# Recognition of SufE by an antibody Fv

The target is the cysteine desulfuration protein SufE from Micrococcaceae.

Target sequence: MHEQERLELLLEFSDNLPEPPERYAGHEDEMEQVIECQTPLFLALEFSDDPDPEVTIIISAPPEAPTTRGFAGVLVEGLSGHSASVILGVPDDMPNQLGLTKALTPLRLRGMTALLGRIKRNITSHQA

Starting Fv, numbered sequentially along each chain: VH: QVQLQESGPGLVKPSETLSLTCTVSGFSGSKNAVHWVRQAPGKGLEWLGVIDYVGVTMYNTPFTSRLTISVDTSKNQFSLKLSSVTAADTAVYYCARITGYGFQHWGQGTLVTVSS VL: EIVLTQSPDFQSVTPKEKVTITCRASQSIGTGLHWYQQKPDQSPKLLIKHGSTLHSGIPSRFSGSGSGTDFTLTINSLEAEDAATYYCQQNLNGLATFGQGTKLEIK

Modelled complex:
Amino acid sequence: MHEQERLELLLEFSDNLPEPPERYAGHEDEMEQVIECQTPLFLALEFSDDPDPEVTIIISAPPEAPTTRGFAGVLVEGLSGHSASVILGVPDDMPNQLGLTKALTPLRLRGMTALLGRIKRNITSHQA
Amino acid sequence: QVQLQESGPGLVKPSETLSLTCTVSGFSGSKNAVHWVRQAPGKGLEWLGVIDYVGVTMYNTPFTSRLTISVDTSKNQFSLKLSSVTAADTAVYYCARITGYGFQHWGQGTLVTVSS
Amino acid sequence: EIVLTQSPDFQSVTPKEKVTITCRASQSIGTGLHWYQQKPDQSPKLLIKHGSTLHSGIPSRFSGSGSGTDFTLTINSLEAEDAATYYCQQNLNGLATFGQGTKLEIK
């Protein structure tokens, strides 16, 4: 039941994952595919005009992959809207620290970890 | 406007390695994932694998022992090598990019013939 | 592996008729099916994405429907330029697969 409750929570995050803003309609080539997520998952970051910018995390994930959408939803809910420095300070193994290891297969967990790493890579690239 | 273009030798001898390059250019940035798809004469489309700009790969199961996909990010060039080829590997080879959920951008394709 | 089976393999068609092509998946893929048109000596061209969404620049005579395992591509008033081979495709779980193709020819 404990593992089942985590899965149900993950599916709620899937349902609540925001769709990309309308301006990405017809401009999907501005998003990058994160192939470690196995399903077609696409990422874009937007930055405020500040030295330590506010980061908006935009993810497109197919509704047919609810666990993938779910872990993307966890990252968006937890990280989007925070400053670059705050996001870079998140441990790389944050999915393990959230106890998601039992709700996700090892391969899905690697996908979530890779997505976090990709977010940090984009932030670092923008700051350079 | 993403553009993809395949290049490489059109003729490869049996048992040797087929080697192709896909060059990506256009409006989008350098953060590309490039897929390889082939089509034998008169046959359908067959997905081979994918690589992204950081070098992460995924291969279709039948090709895991013979296929190597690599990237030179400084040139936006993505390479395919298929070892130990036979006549069954004769095909038009495409590189392609997914945007949204479908393969929206395709190269023009290059025919590779495996023959003595 | 998810196998996609198209029907028919071949169809001889008359301009202005309604044409229907089907694609059946070996397991449920939700709405994660895409349709392509390929003319001789050309690259495939995306028509329909995600079951029913018309790709930008594609004429409205093309439509897609279905979910789960059964999908349909419809051309409501065939034009001569629509003679081509049509493929369905899915990439749920990261491994892309294509249907075997449906060739349309003008009578």
């Amino acid at each position: 039941m404990h593992e089942q409750e985590r899965l149900e929570l993950l599916l709620e995050f899937s349902d609540n994952l925001p769709e990309p803003p309308e301006r990405y309609a017809g401009h999907e080539d501005e998003m990058e595919q994160v192939i470690e997520c196995q399903t077609p998952l696409f990422l874009a970051l937007e930055f405020s005009d500040d030295p330590d910018p506010e980061v908006t995390i935009i993810i497109s994930a197919p509704p047919e992959a609810p666990t993938t959408r779910g872990f993307a939803g966890v990252l968006v809910e937890g990280l989007s809207g925070h400053s670059a420095s705050v996001i870079l300070g998140v441990p790389d193994d944050m999915p393990n620290q959230l106890g998601l290891t039992k709700a996700l297969t090892p391969l899905r967990l690697r996908g979530m970890t890779a997505l976090l790493g990709r977010i940090k890579r984009n932030i670092t690239s923008h700051q350079a | 406007q993403v553009q993809l273009q395949e290049s490489g030798p059109g003729l490869v001898k049996p048992s040797e390695t087929l080697s192709l390059t896909c060059t990506v250019s256009g409006f989008s940035g350098s953060k590309n994932a490039v897929h390889w798809v082939r089509q034998a004469p008169g046959k359908g489309l067959e997905w081979l694998g994918v690589i992204d700009y950081v070098g992460v790969t995924m291969y279709n199961t039948p090709f895991t022992s013979r296929l190597t996909i690599s990237v030179d990010t400084s040139k936006n060039q993505f390479s395919l090598k298929l070892s130990s080829v036979t006549a069954a590997d004769t095909a038009v080879y495409y590189c392609a990019r997914i945007t949204g959920y479908g393969f929206q951008h395709w190269g023009q394709g290059t025919l590779v013939t495996v023959s003595s | 592996e998810i196998v996609l089976t198209q029907s028919p393999d071949f169809q001889s068609v008359t301009p202005k008729e309604k044409v229907t092509i089907t694609c059946r998946a070996s397991q449920s893929i939700g709405t994660g099916l895409h349709w392509y048109q390929q003319k001789p000596d050309q690259s495939p061209k995306l028509l329909i994405k995600h079951g029913s969404t018309l790709h930008s620049g594609i004429p409205s005579r093309f439509s897609g429907s279905g979910s789960g395992t059964d999908f349909t591509l419809t051309i409501n008033s065939l034009e001569a330029e629509d003679a081509a081979t049509y493929y369905c495709q899915q990439n749920l779980n990261g491994l892309a697969t294509f249907g075997q193709g449906t060739k349309l020819e003008i009578k």

Every structure and every effect on binding described here is a computed prediction, not a measurement.

## Contacts with target Glu32 to Gln38

Heavy-chain Tyr53Pro is predicted to make the Fv bind far worse. In the starting design, this CDR-H2 tyrosine lies against target Glu32 and hydrogen-bonds to it. The mutant cannot be placed reliably on SufE, so its contacts are unknown. Proline removes both the aromatic ring and the hydroxyl, and may also distort the loop. The starting design remains the template, the best design so far, on which the next mutant is built.

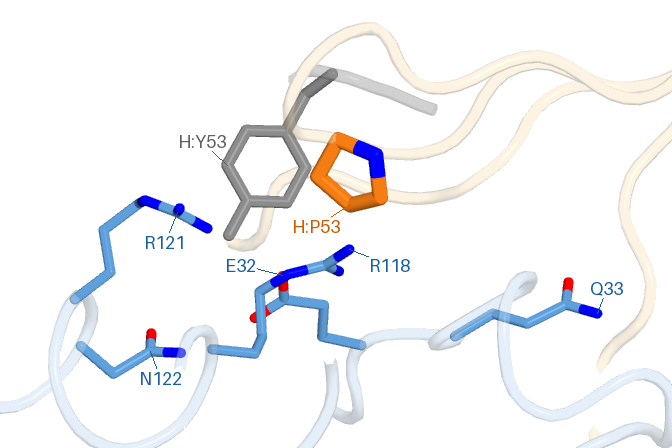
Heavy-chain Tyr53Pro is shown with the old side chain gray, the new one orange, and target Glu32, Gln33, Arg118, Arg121 and Asn122 blue. Each close-up shows one of several predicted models, with close polar atoms joined by dashes; the description keeps to bonds found in a majority of the models.

The computed outcome of heavy-chain Ala33Ser is a loss of binding. The CDR-H1 alanine grazes target Gln33 and Ile35, whereas serine reaches only Gln33. Elsewhere, heavy-chain Tyr101 loses its packing against target Pro40 and Phe42, suggesting that even a small polar addition here shifts how the Fv sits.

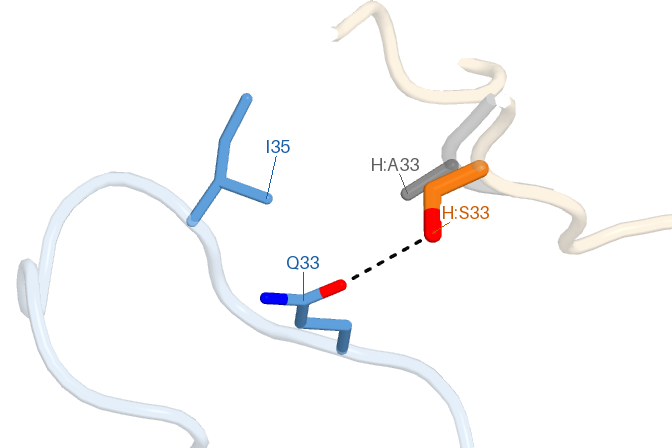
Heavy-chain Ala33Ser is shown with target Gln33 and Ile35.

What light-chain Asn93Ser is expected to do is reduce binding. The CDR-L3 asparagine just reaches target Gln38, and the shorter serine has no persistent partner. So faint a contact hardly explains the loss.

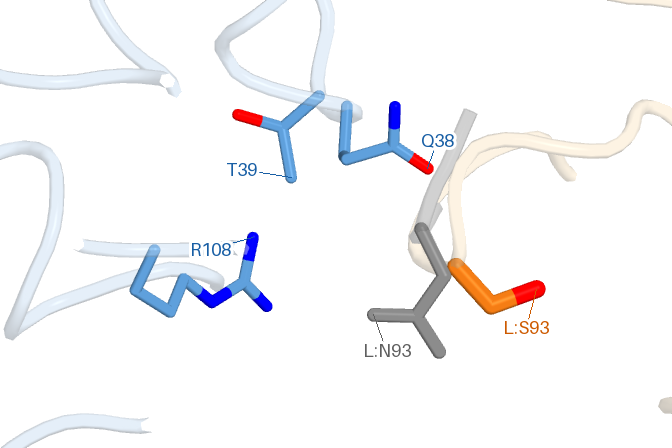
Light-chain Asn93Ser is shown with target Gln38, Thr39 and Arg108.

## CDR-H3 and the surface around target Phe42

If heavy-chain Tyr101Phe is tested, it is predicted to come out ahead of the template. Tyrosine rests on target Pro40, Phe42, Ala61 and Pro62, with hydrogen bonds to Ser60 and the backbone of Ala61. Phenylalanine gives up those bonds but keeps the packing and extends it to Ser60. This largely nonpolar patch probably repays too little of the cost of stripping water from a hydroxyl. The mutant becomes the template.

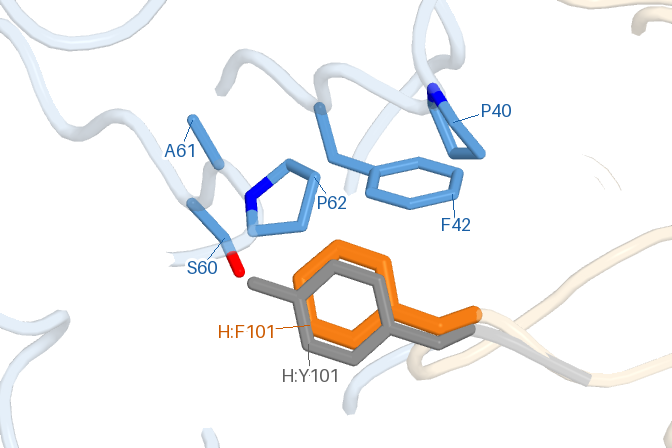
Heavy-chain Tyr101Phe is shown with target Pro40, Phe42, Ser60, Ala61 and Pro62.

Heavy-chain Thr99Asn makes the modelled binding worse. Like threonine, asparagine sits against target Glu28 and Asp29, and it adds a hydrogen bond to the Glu28 backbone. Heavy-chain Val54 also gains contact with target Arg118, but heavy-chain Arg97 loses its bond to the backbone of target Met31. The new contacts apparently do not make up for the disturbance.

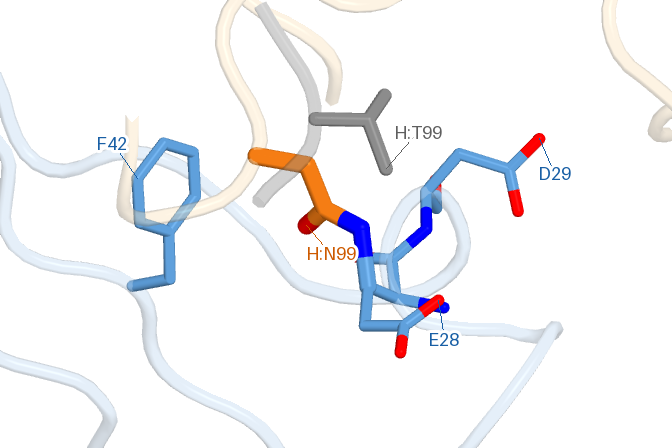
Heavy-chain Thr99Asn is shown with target Glu28, Asp29 and Phe42.

## The target glutamates Glu64 and Glu32

The predicted outcome of combining light-chain Ile29Lys, Gly32Lys and Asn91Ile is a large loss of binding. In the template's light chain, Ile29 brushes target Glu64, the Gly32 backbone hydrogen-bonds to that glutamate, and Asn91 meets target Pro40. Lysines might seem suited to an acidic partner, yet no dependable complex emerges. Crowding where the glycine stood is plausible, though no single mutation can be blamed.

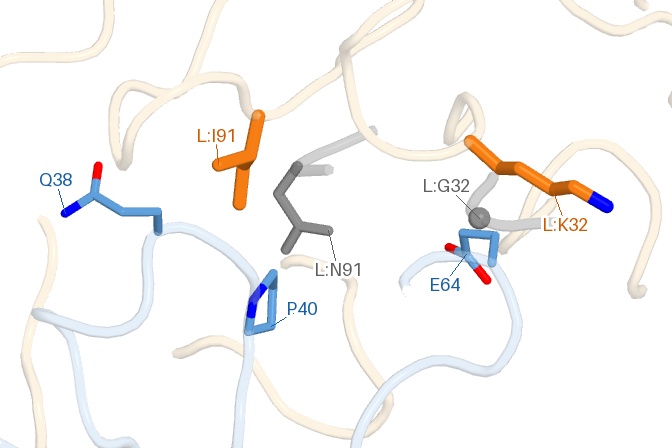
Light-chain Asn91Ile and Gly32Lys are shown with target Gln38, Pro40 and Glu64.

Together, heavy-chain Lys31Leu and Tyr53Phe and light-chain Thr31Val sharply reduce predicted binding. Leucine loses the lysine's contact with target Glu32 and its hydrogen bond to Asn122. Phenylalanine still lies against target Glu32 and Arg118, as tyrosine does in this template, but cannot bond to the glutamate. Valine only skims target Pro63 and Glu64. Heavy-chain Ala33 settles against target Gln33, while heavy-chain Arg97 again releases target Met31. Removing donors from this polar surface is a likely cost, although the mutations are not separated.

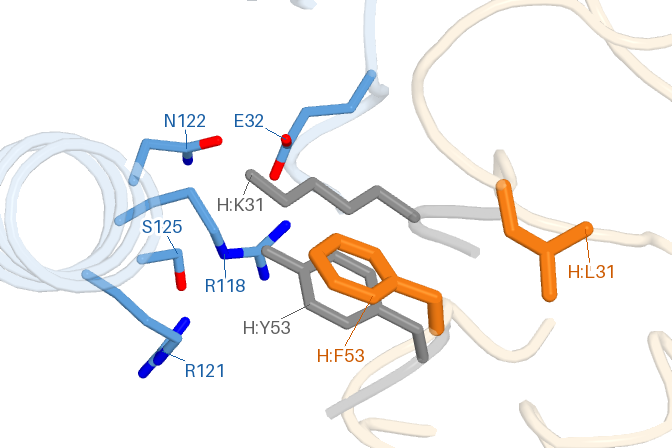
Heavy-chain Tyr53Phe and Lys31Leu are shown with target Glu32, Arg118, Arg121, Asn122 and Ser125.

## Between target Gln33 and Phe42

Heavy-chain Ile98Lys is expected to come out far behind the template. The CDR-H3 isoleucine leans on target Phe42, whereas lysine makes only glancing contact with Gln33. Heavy-chain Val2 also parts from target Asp29, and heavy-chain Arg97 loses its bond to target Met31. A flexible, charged side chain seems a poor substitute for a branched hydrocarbon beside this ring.

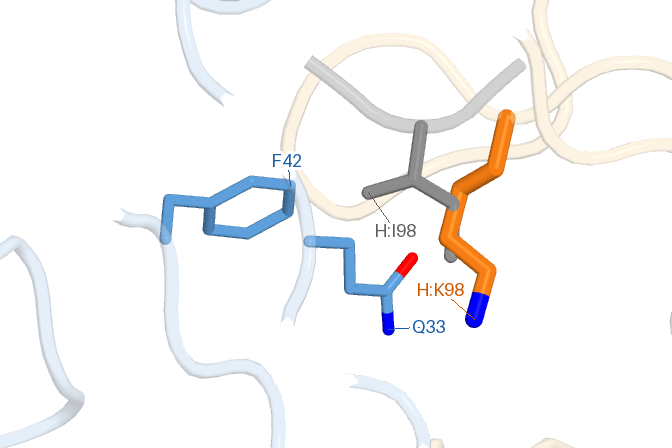
Heavy-chain Ile98Lys is shown with target Gln33 and Phe42.

The outcome of heavy-chain Ile98His with light-chain Asn91Phe and Asn93Ser is a predicted loss of binding. Histidine meets target Phe42 more loosely than isoleucine does, and the new phenylalanine meets target Pro40 more loosely than asparagine. Serine, already unfavorable alone, keeps a marginal contact with target Gln38. Heavy-chain Met58 gains target Gln38, but heavy-chain Phe101 trades target Pro40, Phe42 and Ser60 for Glu28. The combination appears to unsettle the nonpolar cluster.

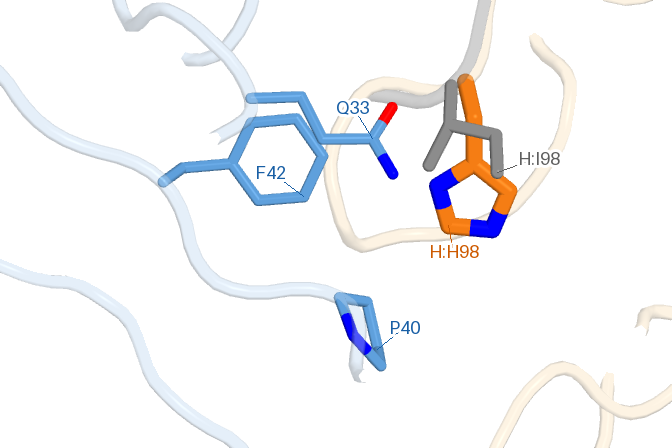
Heavy-chain Ile98His is shown with target Gln33, Pro40 and Phe42.

## Side chains of CDR-H2 and CDR-L3

What heavy-chain Tyr53Trp does is greatly reduce computed binding. Tryptophan preserves both the packing and the hydrogen bond with target Glu32, but loses contact with Arg118. That difference scarcely accounts for so large an effect. Alongside the proline and phenylalanine mutants, it suggests that the site needs tyrosine's particular shape as well as a donor.

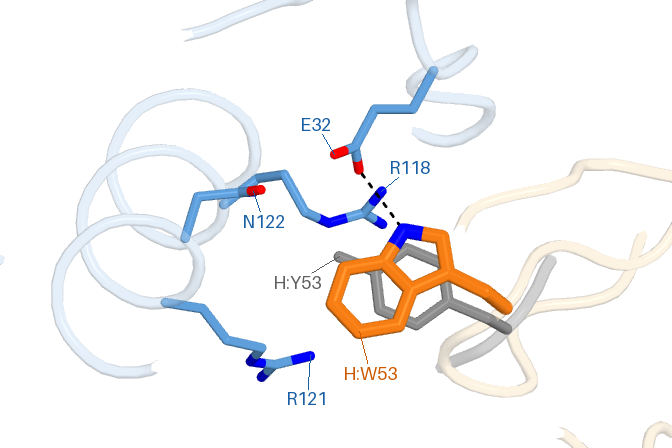
Heavy-chain Tyr53Trp is shown with target Glu32, Arg118, Arg121 and Asn122.

If tested, light-chain Leu92Arg is predicted to fall behind the template. Leucine rests against target Glu64. Arginine forms no salt bridge with that glutamate and instead brushes target Gln38 and Thr39. An opposite charge seems to offer little unless the geometry lets it pair.

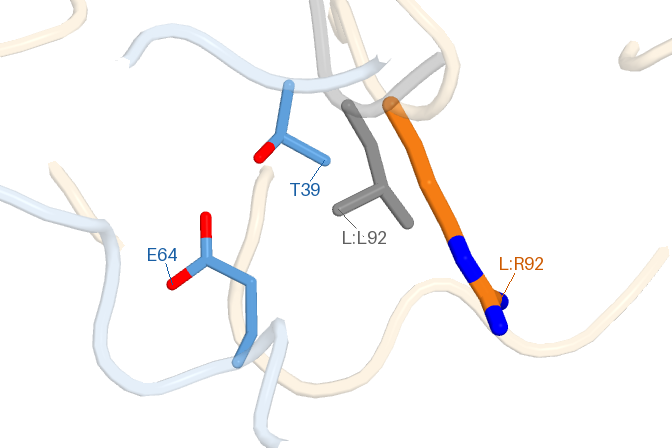
Light-chain Leu92Arg is shown with target Thr39 and Glu64.

## The nonpolar patch and its polar surroundings

Heavy-chain Ala33Ser, Gly100His and Phe101Ala together make the Fv a worse predicted binder. Alanine abandons the phenylalanine's whole patch. Histidine, replacing a glycine that hardly reaches target Glu28, covers Glu28, Phe42 and Ser60 but not Pro40, Ala61 or Pro62. The light-chain Thr31 backbone gains a bond to target Glu64. A neighboring ring seems only a partial substitute, though the serine, again out of reach of target Ile35, may share the blame.

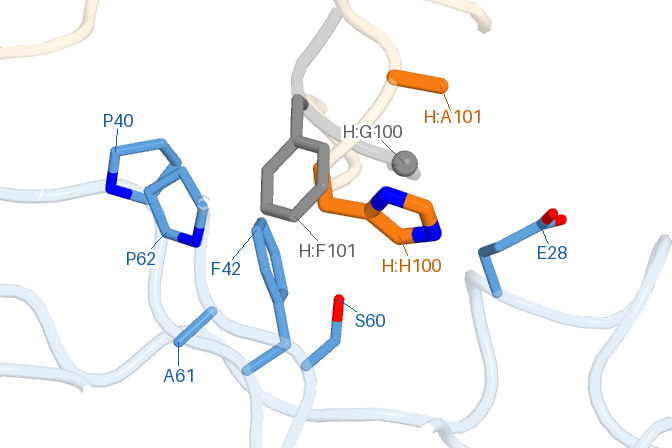
Heavy-chain Phe101Ala and Gly100His are shown with target Glu28, Pro40, Phe42, Ser60, Ala61 and Pro62.

The modelled outcome of heavy-chain Gly29Asn and Val54Leu with light-chain Gly32Ala is a gain in binding. The CDR-H1 asparagine hydrogen-bonds to the backbone of target Asp29 and Glu30, where glycine has no lasting contact. Leucine keeps valine's place against target Arg121. Alanine exchanges glycine's backbone bond to target Glu64 for packing, while light-chain Thr31 now bonds to that glutamate and light-chain Leu95 meets target Gln38.

Some heavy-chain interactions lapse: Val2 with target Asp29, Arg97 with target Met31, and Ile98 with target Phe42. The new contacts plausibly outweigh these, but the credit belongs to the set. All three mutations join the template.

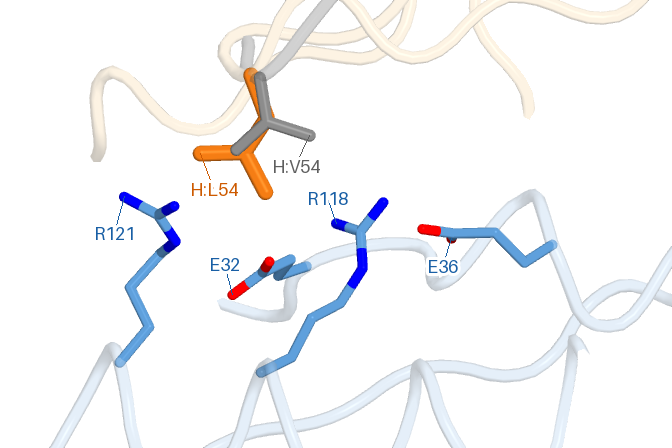
Heavy-chain Val54Leu is shown with target Glu32, Glu36, Arg118 and Arg121.

What heavy-chain Asp52Glu and Phe101Trp do, together with light-chain Asn91Ile, is severely reduce predicted binding. In the template, the aspartate touches target Ile35 and forms a salt bridge with Arg118, the phenylalanine covers the nonpolar patch, and the asparagine adjoins target Pro40. The mutant's position on SufE is too uncertain to interpret. A longer acid or larger ring may not fit, and Asn91Ile is also suspect, since it occurs in an earlier mutant that cannot be placed.

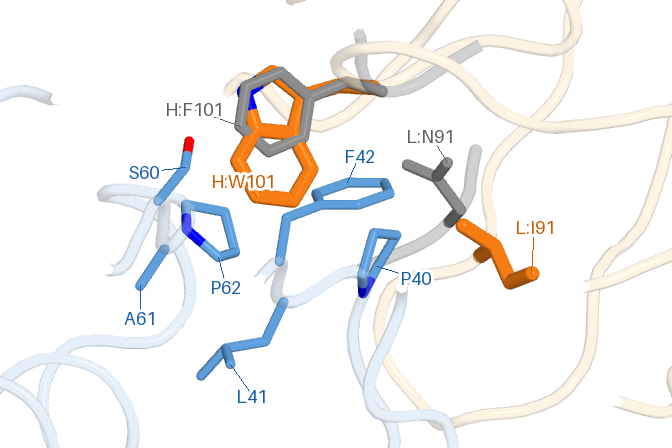
Heavy-chain Phe101Trp and light-chain Asn91Ile are shown with target Pro40 to Phe42 and Ser60 to Pro62.

## The acidic sites at target Asp29 and Glu64

A mutant with heavy-chain Phe27Asn, His35Ser and Arg97His is expected to come out far behind the template. The original phenylalanine and arginine both press against target Asp29, the arginine also bonding to its backbone, while the original histidine grazes target Gln33. None of the replacements holds a contact.

The changes spread: heavy-chain Asn29 loses its bond to target Glu30, heavy-chain Thr99 leaves target Glu28, and light-chain Asn91 leaves target Pro40. New contacts from heavy-chain Met58 and light-chain Gly94 to target Gln38 do not compensate. The shorter side chains probably cannot span the gap to SufE.

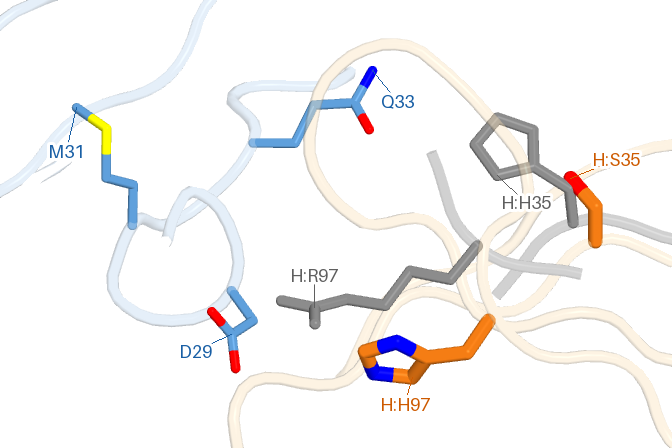
Heavy-chain Arg97His and His35Ser are shown with target Asp29, Met31 and Gln33.

Light-chain Gly30Glu is predicted to make the Fv bind worse. Glycine scarcely reaches target Glu64, whereas glutamate lies against it. The added contact brings negative charges together, and their repulsion is the likely cost.

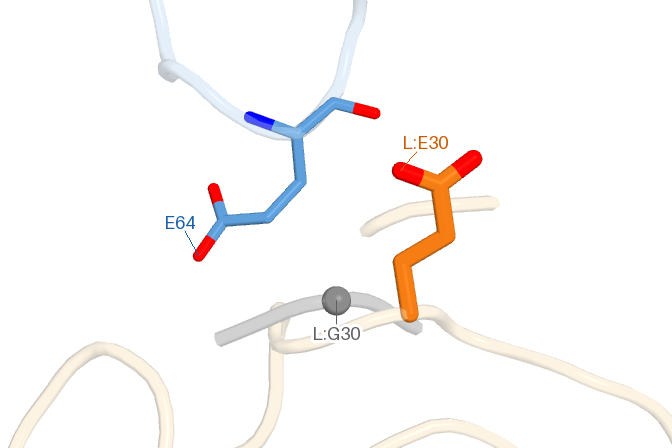
Light-chain Gly30Glu is shown with target Glu64.

## The interface as a whole

The best design carries heavy-chain Gly29Asn, Val54Leu and Tyr101Phe, and light-chain Gly32Ala. It is predicted to bind far better than the starting Fv, and its interface is modelled with confidence.

Final sequence: VH: QVQLQESGPGLVKPSETLSLTCTVSGFSNSKNAVHWVRQAPGKGLEWLGVIDYLGVTMYNTPFTSRLTISVDTSKNQFSLKLSSVTAADTAVYYCARITGFGFQHWGQGTLVTVSS VL: EIVLTQSPDFQSVTPKEKVTITCRASQSIGTALHWYQQKPDQSPKLLIKHGSTLHSGIPSRFSGSGSGTDFTLTINSLEAEDAATYYCQQNLNGLATFGQGTKLEIK

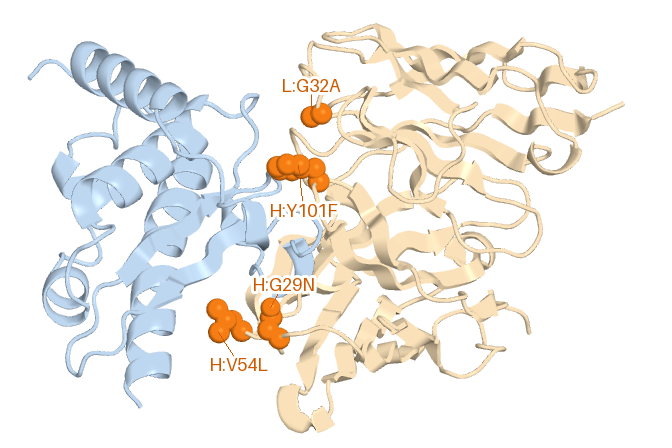
The final complex is shown with SufE pale blue, the Fv pale orange, and the side chains that differ from the start as orange spheres.

The predictions favor phenylalanine at heavy-chain 101, over target Pro40, Phe42, Ala61 and Pro62, with heavy-chain Ile98 and light-chain Asn91 retained nearby. Around that patch they favor well-placed polar groups on the heavy chain: Tyr53 for target Glu32, Asp52 for target Arg118, Lys31 for target Asn122, and Asn29 and Arg97, supported by Phe27, for the target backbone around Asp29. At target Glu64 they favor light-chain donors such as Thr31 and His50, a small residue at 32, and Leu92 for packing. Many of these preferences rest on combined mutations or on contacts alone.

The predictions disfavor replacing heavy-chain Tyr53, putting serine at heavy-chain 33 or light-chain 93, exchanging heavy-chain Ile98 or light-chain Leu92 for a positive charge, and placing an acid beside target Glu64. They also caution against judging a mutation by its hydrogen bonds: heavy-chain Thr99Asn makes a new bond and lowers predicted binding, while heavy-chain Tyr101Phe surrenders its bonds and raises it.